# Tuning a minibinder against a Vibrio HEAT repeat protein

The binder covers a mostly helical surface of its target, a HEAT repeat domain-containing protein from Vibrio. Tryptophan, leucine, phenylalanine and proline offer nonpolar surface there, alongside a glutamate, several lysines and an arginine.

Target sequence: MELKTELEQWDGKNTDAITLIYQEHHFEPYFIAQIIELSEEESYCSGATWLLKHHFEAEEQLTDSEIDAVYGKLNDIENWEAKLHLLQAIPYMPISENNKPLVETFVRACLGDRNKFLRAWAYNALFVLSQQYPEYLGDVKRLFKIALRKEAPSIKARIKNILVQNKLENQTP

Starting minibinder, 73 residues: MSRARRRRPTPEAVRRMRELLERARRGDSAAARELRRMAVEYMGDDEFEEYVRYSSYHGKEEMLEMFEEEAAQ

A model of the two together, with the target as the first chain:
């Protein structure tokens, strides 16, 4: 069955089902090109971006041109689930100088989102950006300090995990 | 059921849920069902599915970390 048809039939929630879709299609020659294209369409973007994120979690990689295509679309994505999956993908995709302003704009917009999952992963993505571009590190430290005081428990937990994993000095046990 | 007003778990409840997660990772399907039941009691079906689906490949671990933070408050 074609990937597009399977994503159309997917209920948007069953992760076992979409994992099977990934297993059936990920080795196809045009798989990445297809999920990048489908990420532009509201009907498929949540599933397509989930497959992209899962591809990285399965220890696969994208080419530089594929990464450029993904980053070039970031600020056109309106669906919140697709945004979440793309935030979760950022740690696996090097951020070139040309893509830096696109990623910054996207991440900062998500930091202000009403949805706590988007905010949690936006803090994560801002940290990733700061690891490649140290000019953001001061802002990350400031925003983490505020968030550890004012944010939702899930966001505090995410930030604490980032600090532990990276052994940062402003972490306190 | 409002997400902003849901009941917080006790530290003992979180410790039990973490034990159930470890058993479920080893294939204990009864532990997996009990973990879901306990988590849903605190957050409801919709929020549970959001954590499992949206929080990363290890969404249940992130859910427990959130509960641990809430229990500490």
């Amino acid at each position: 069955m074609e990937l597009k048809t399977e994503l159309e039939q997917w209920d948007g929630k069953n992760t076992d089902a979409i994992t099977l879709i990934y297993q059936e299609h990920h080795f196809e020659p045009y798989f990445i090109a297809q999920i990048i294209e489908l990420s532009e369409e509201e009907s498929y973007c949540s599933g397509a971006t989930w497959l992209l994120k899962h591809h990285f979690e399965a220890e696969e990689q994208l080419t530089d041109s594929e990464i450029d295509a993904v980053y070039g679309k970031l600020n056109d994505i309106e669906n919140w689930e697709a945004k979440l999956h793309l935030l979760q993908a950022i740690p696996y995709m090097p951020i070139s100088e040309n893509n830096k302003p696109l990623v910054e704009t996207f991440v900062r917009a998500c930091l202000g989102d009403r949805n706590k999952f988007l905010r949690a992963w936006a803090y994560n993505a801002l940290f990733v950006l700061s690891q490649q571009y140290p000019e953001y590190l001061g802002d990350v430290k400031r925003l983490f300090k505020i968030a550890l005081r004012k944010e939702a428990p899930s966001i505090k937990a995410r930030i604490k995990n980032i600090l532990v994993q990276n052994k940062l000095e402003n972490q306190t046990p | 059921m409002s997400r902003a007003r849901r009941r917080r778990p006790t530290p003992e409840a979180v410790r039990r849920m973490r034990e159930l997660l470890e058993r479920a990772r080893r294939g204990d399907s009864a532990a997996a069902r009990e973990l879901r039941r306990m988590a849903v009691e605190y957050m409801g079906d919709d929020e549970f599915e959001e954590y499992v689906r949206y929080s990363s490949y290890h969404g249940k671990e992130e859910m427990l970390e959130m509960f641990e933070e809430e229990a500490a408050q």

All structures and binding effects described here are computed, not measured.

At the start, the binder's helix 3 lies against target Trp80, Leu84 and Phe117, while helix 4 covers the target from Pro153 to Asn161. Each variant is made from the template, the best design so far, and compared with it.

## 1. S55V and M66S

As a variant of the template, S55V with M66S is a weaker predicted binder. In the template, Ser55 of helix 3 only grazes the target, while Met66 of helix 4 rests on target Pro153 and Ser154. Serine may be too short to replace that packing, but the variant cannot be placed reliably, and either mutation could be responsible.

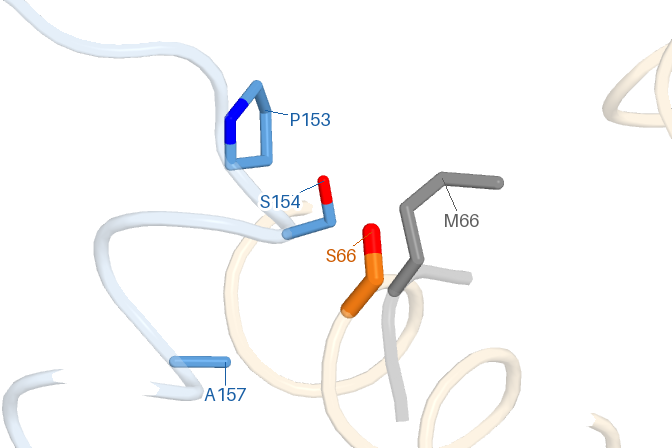
M66S, with the old side chain in gray, the new one in orange, and target Pro153, Ser154 and Ala157 in blue. Only one of the repeated predictions is pictured each time, with dashes for its possible hydrogen bonds; some don't hold up in repeat predictions, and the text doesn't count them.

## 2. Y57K, E65A and Q73E

The Y57K, E65A and Q73E variant is predicted to bind more weakly than the template. Beforehand, the binder's loop residue Tyr57 lies against target Glu57, Glu65 in helix 4 hydrogen-bonds to target Asn161, and the terminal Gln73 makes only glancing contact. No dependable arrangement emerges afterward, so the cause stays open.

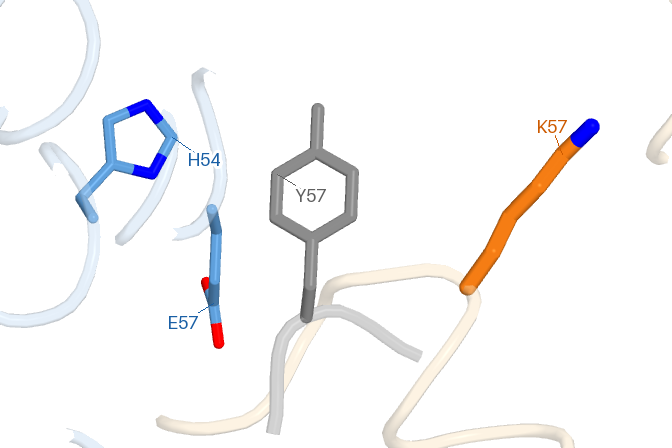
Y57K near target His54 and Glu57, with the variant laid onto the earlier pose.

## 3. Y57K

Predicted binding strength for Y57K seems level with the template, which is retained. The binder sits differently, and Lys57 meets target Lys13 where the tyrosine met target Glu57. That tyrosine contact therefore looks dispensable.

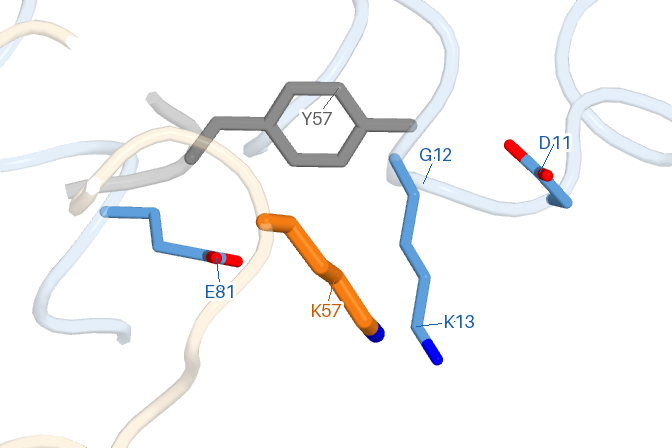
Y57K near target Gly12, Lys13 and Glu81, with the old binder laid onto the new pose.

## 4. R53Y

R53Y is modelled as a weaker binder than the template. Arg53 in helix 3 donates a hydrogen bond to the backbone of target Gly12 and lies along target Lys13 and Thr15. A rigid, neutral ring probably cannot reproduce arginine's flexible reach, although the variant's placement is too uncertain to confirm this.

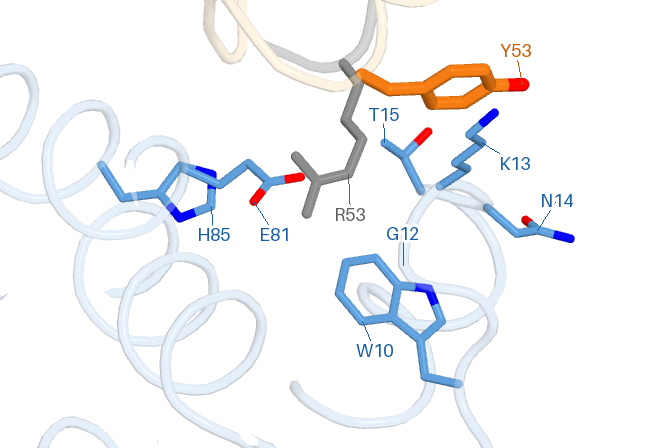
R53Y beside target Gly12, Lys13, Thr15 and Glu81.

## 5. S56G

The S56G variant is expected to bind on par with the template, which stays unchanged. Removing the serine side chain ends this loop position's contact with target Trp121, and binder Arg53 leaves target Thr15 and sits near the positive charge of target Lys13. These changes appear to cost little overall.

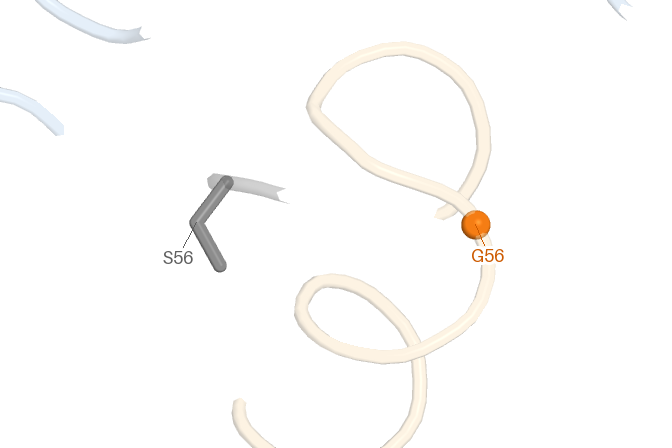
S56G, with the old binder laid onto the new pose and no target residue close enough to draw.

## 6. S56G and E65A

Computed binding strength for S56G with E65A is far higher than for the template, and this variant becomes the new template. Ala65 gives up the hydrogen bond to target Asn161 and just brushes target Pro153 and Ala157. Meanwhile, binder Tyr54 gains a backbone hydrogen bond to target Trp121.

Since S56G alone is neutral, E65A makes the difference, at least alongside Gly56. A small, helix-favoring alanine may let the binder settle better. Context matters, though, because E65A is also part of variant 2.

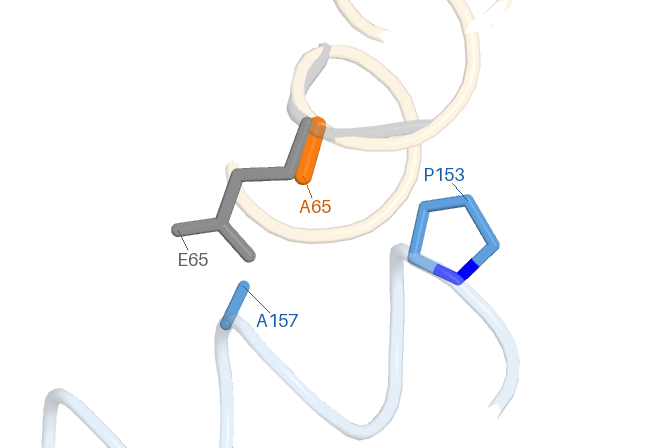
E65A near target Pro153 and Ala157, with the old binder laid onto the new pose.

## 7. Q73E

Q73E is predicted to be as effective a binder as the template, and is not adopted. Neither glutamine nor glutamate keeps a lasting contact with the target here, as is common at a mobile chain end.

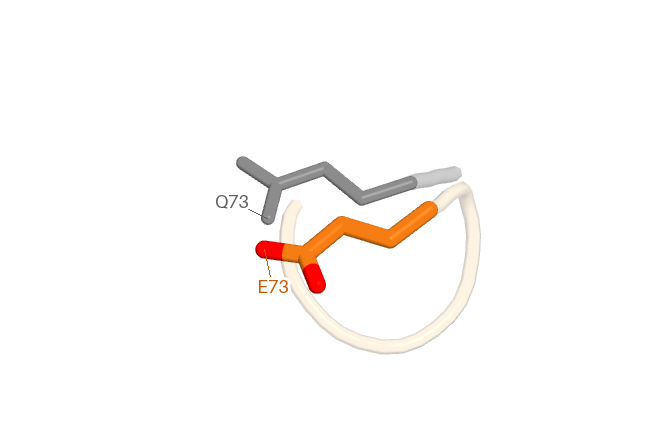
Q73E, with no target residue near enough to show.

## 8. Y57K

The Y57K variant is predicted to show far weaker binding than the current template. Tyr57 has no stable target contact in this template, whereas Lys57 meets target Gly12 and Glu81, with a backbone hydrogen bond to the latter, in a different binding arrangement. The new contacts may come at the expense of a better overall fit. Compare variant 3: the same mutation can behave differently once its background changes.

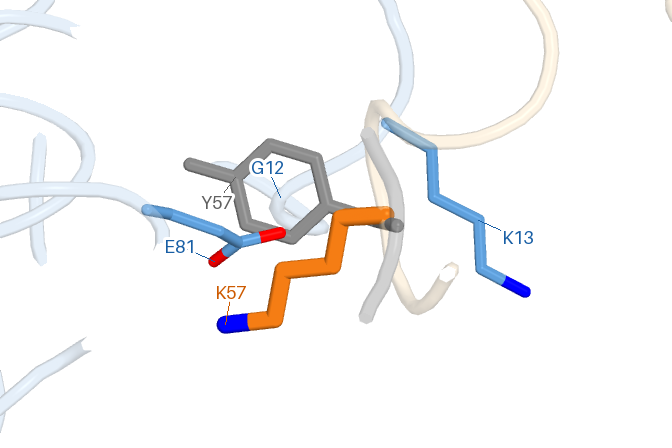
Y57K beside target Gly12, Lys13 and Glu81, with the old binder laid onto the new pose.

## 9. E47Q, M66Q and E69R

Modelled binding strength for E47Q, M66Q and E69R together is far lower than for the template. The template's Glu47 in helix 3 and Glu69 in helix 4 form salt bridges with target Lys116 and Lys156, respectively, while Met66 skims target Pro153. Neutralizing one acid and reversing the other plausibly spoils the charge match. However, the variant has no trustworthy placement, and no mutation is isolated.

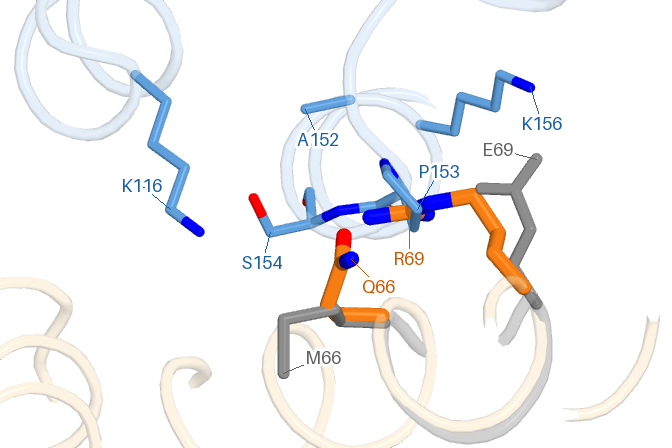
E69R and M66Q near target Lys116, Pro153 and Lys156, with the variant laid onto the earlier pose.

## 10. H58W, E62Y and A65I

The combination of H58W, E62Y and A65I is a far weaker predicted binder. In the template, loop residue His58 lies against target Trp121 and Arg158, and Glu62 of helix 4 forms a salt bridge with that arginine. All three replacements add bulk, and tyrosine also removes the acid. Crowding or lost charge pairing could explain the result, but the modelled complex is too uncertain to say.

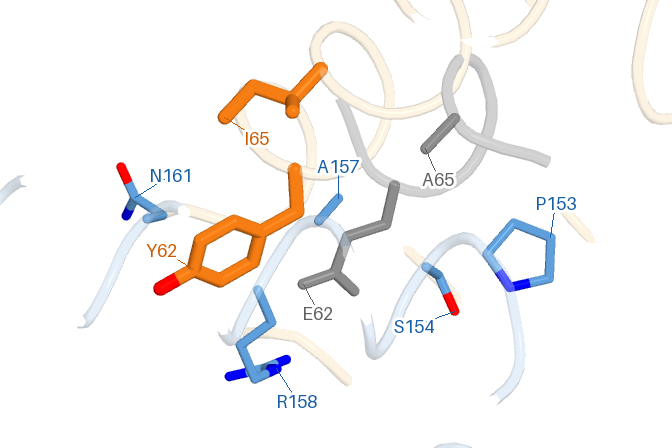
E62Y and A65I facing target Pro153, Ser154, Ala157, Arg158 and Asn161.

## 11. Y54F

Y54F is expected to bind on par with the template, so tyrosine stays. At this helix 3 position, both rings nestle against target Trp80, Glu81, Leu84 and Phe117. Losing the hydroxyl removes a hydrogen bond to Glu81, which gains a salt bridge with binder Arg53. The hydroxyl seems expendable, perhaps because the arginine compensates.

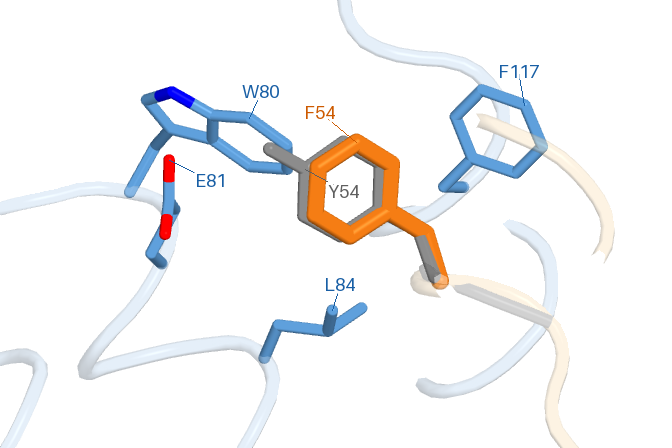
Y54F among target Trp80, Glu81, Leu84 and Phe117.

## 12. E50R, Y57K and Q73E

Predicted binding strength for E50R, Y57K and Q73E together is higher than for the template, and all three are carried forward. Arg50 in helix 3 lies on target Phe117, as the glutamate did, while positions 57 and 73 hold no persistent contact. Arginine can favor an aromatic face through a cation–π interaction, but E50R is not tested alone. The contacts do not explain why Lys57 is now tolerated.

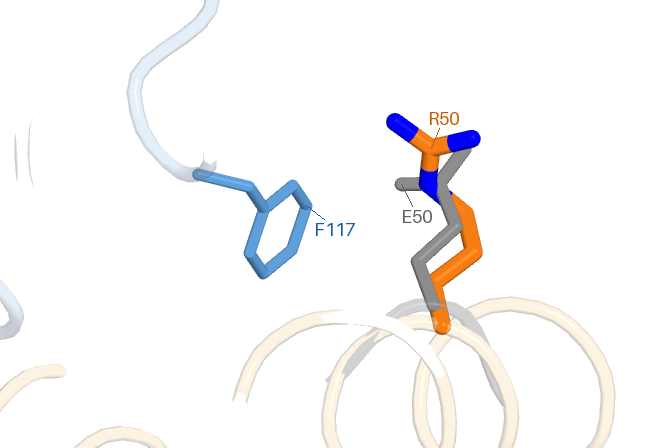
E50R beside target Phe117.

## 13. R53Q, Y54N and H58D

As a variant of the template, R53Q with Y54N and H58D is a weaker predicted binder. Gln53 loses arginine's bonds to target Gly12 and Glu81. Asn54 still reaches target Leu84 and Phe117 but not Trp80, and Asp58 lets go of target Trp121 and Arg158. The binder shifts, taking Arg50 off target Phe117. Shorter polar side chains probably fill this region poorly, though their individual effects are unknown.

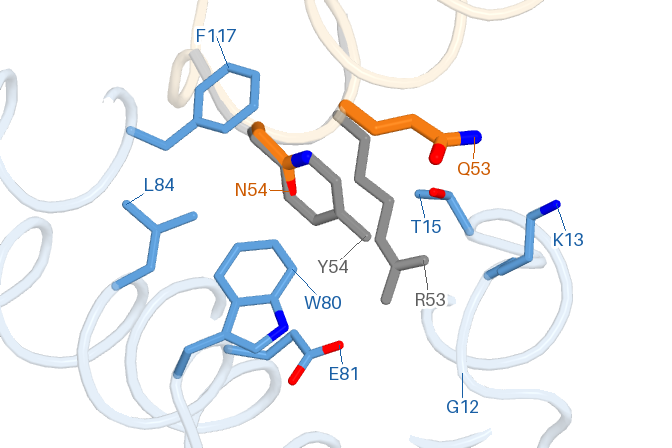
Y54N and R53Q near target Gly12, Lys13, Trp80, Glu81, Leu84 and Phe117.

## 14. V52L

The V52L variant is expected to bind more strongly than the template, and replaces it. Neither side chain at this helix 3 position maintains contact with the target. Elsewhere, binder Met66 and Glu69 gain packing against target Ser154 and Lys156, while binder His58 leaves target Trp121 and Arg158, and Glu62 leaves target Ser154. Leucine favors helices more than valine does, so it may act indirectly through the binder's own structure.

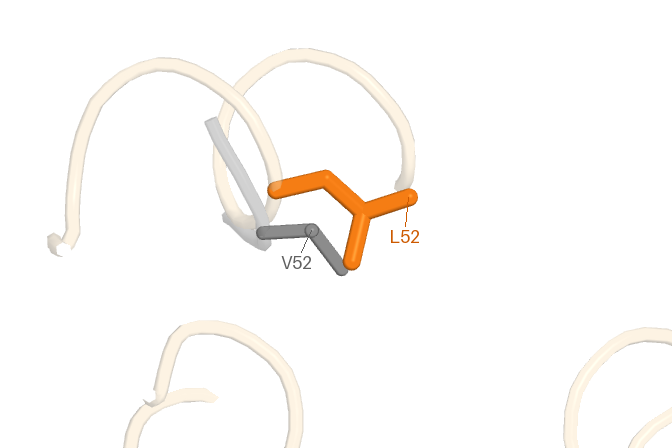
V52L, with no target residue within drawing range.

## 15. M43I

Computed binding strength for M43I seems level with the template, so methionine remains. This helix 2 position has no regular target partner with either hydrophobic side chain. Binder Tyr51 loses its packing against target Lys116, apparently at little cost.

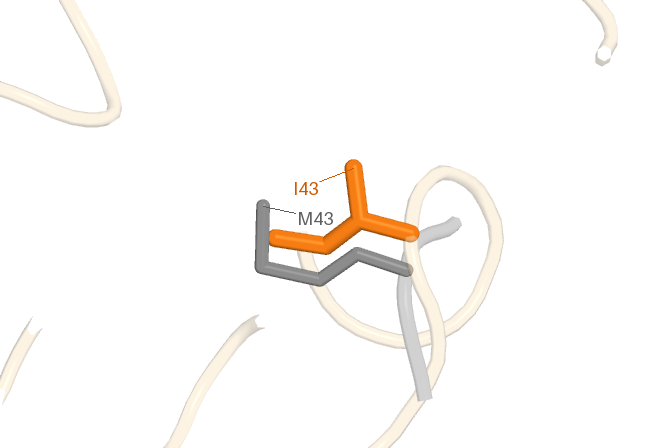
M43I, with no target residue close enough to appear.

## 16. R7G, R25Q and S55G

R7G with R25Q and S55G is modelled as a weaker binder than the template. Loop position 7 and helix 1 position 25 have no sustained target contact, and position 55 only grazes the surface before and after. Binder Lys57 gains contact with target Glu57, while Tyr51 loses the same packing as in variant 15. These contacts explain little; the glycines may loosen the binder's fold.

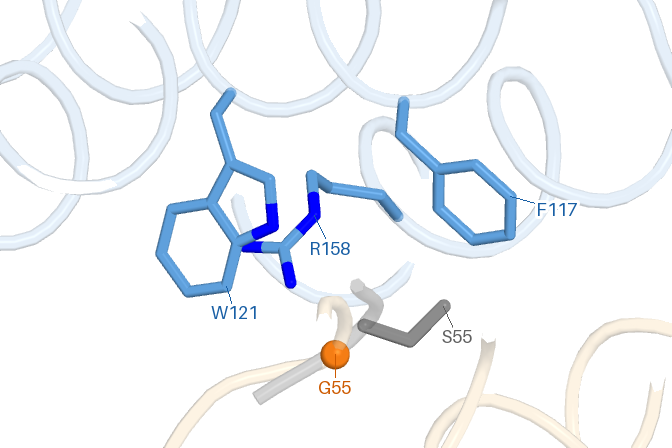
S55G near target Phe117, Trp121 and Arg158.

## The final design and what this target wants

Variant 14 is the best design, carrying E50R, V52L, S56G, Y57K, E65A and Q73E. It is predicted to bind far more strongly than the starting design, and its interface is modelled with confidence.

Final sequence: MSRARRRRPTPEAVRRMRELLERARRGDSAAARELRRMAVEYMGDDEFERYLRYSGKHGKEEMLAMFEEEAAE

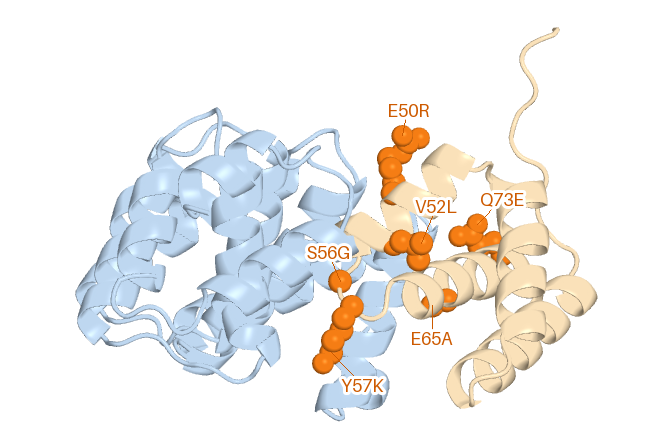
The whole final complex, with the target in pale blue, the binder in pale orange, and side chains that differ from the start as orange spheres.

On helix 3, the predictions favor an aromatic ring at binder position 54, either tyrosine or phenylalanine, against target Trp80, Leu84 and Phe117. Beside it, binder Arg53 pairs with target Glu81, while Arg50 and Tyr51 cover target Phe117.

They also favor acids facing the target's positive charges. In the final model, binder Glu47, Glu62, Glu69 and Glu73 pair with target Lys116, Arg158, Lys160 and Lys156, respectively, although Q73E alone is neutral. Binder Met66 supplies nonpolar contact with target Pro153. Alanine at 65, alongside Gly56, and leucine at 52 are preferred despite making little direct contact.

The predictions disfavor tyrosine at 53, and combinations that remove the paired acids, shorten residues 53 and 54, or add bulk near target Arg158. Lysine at 57 depends on its background, so it needs reassessing whenever the template changes.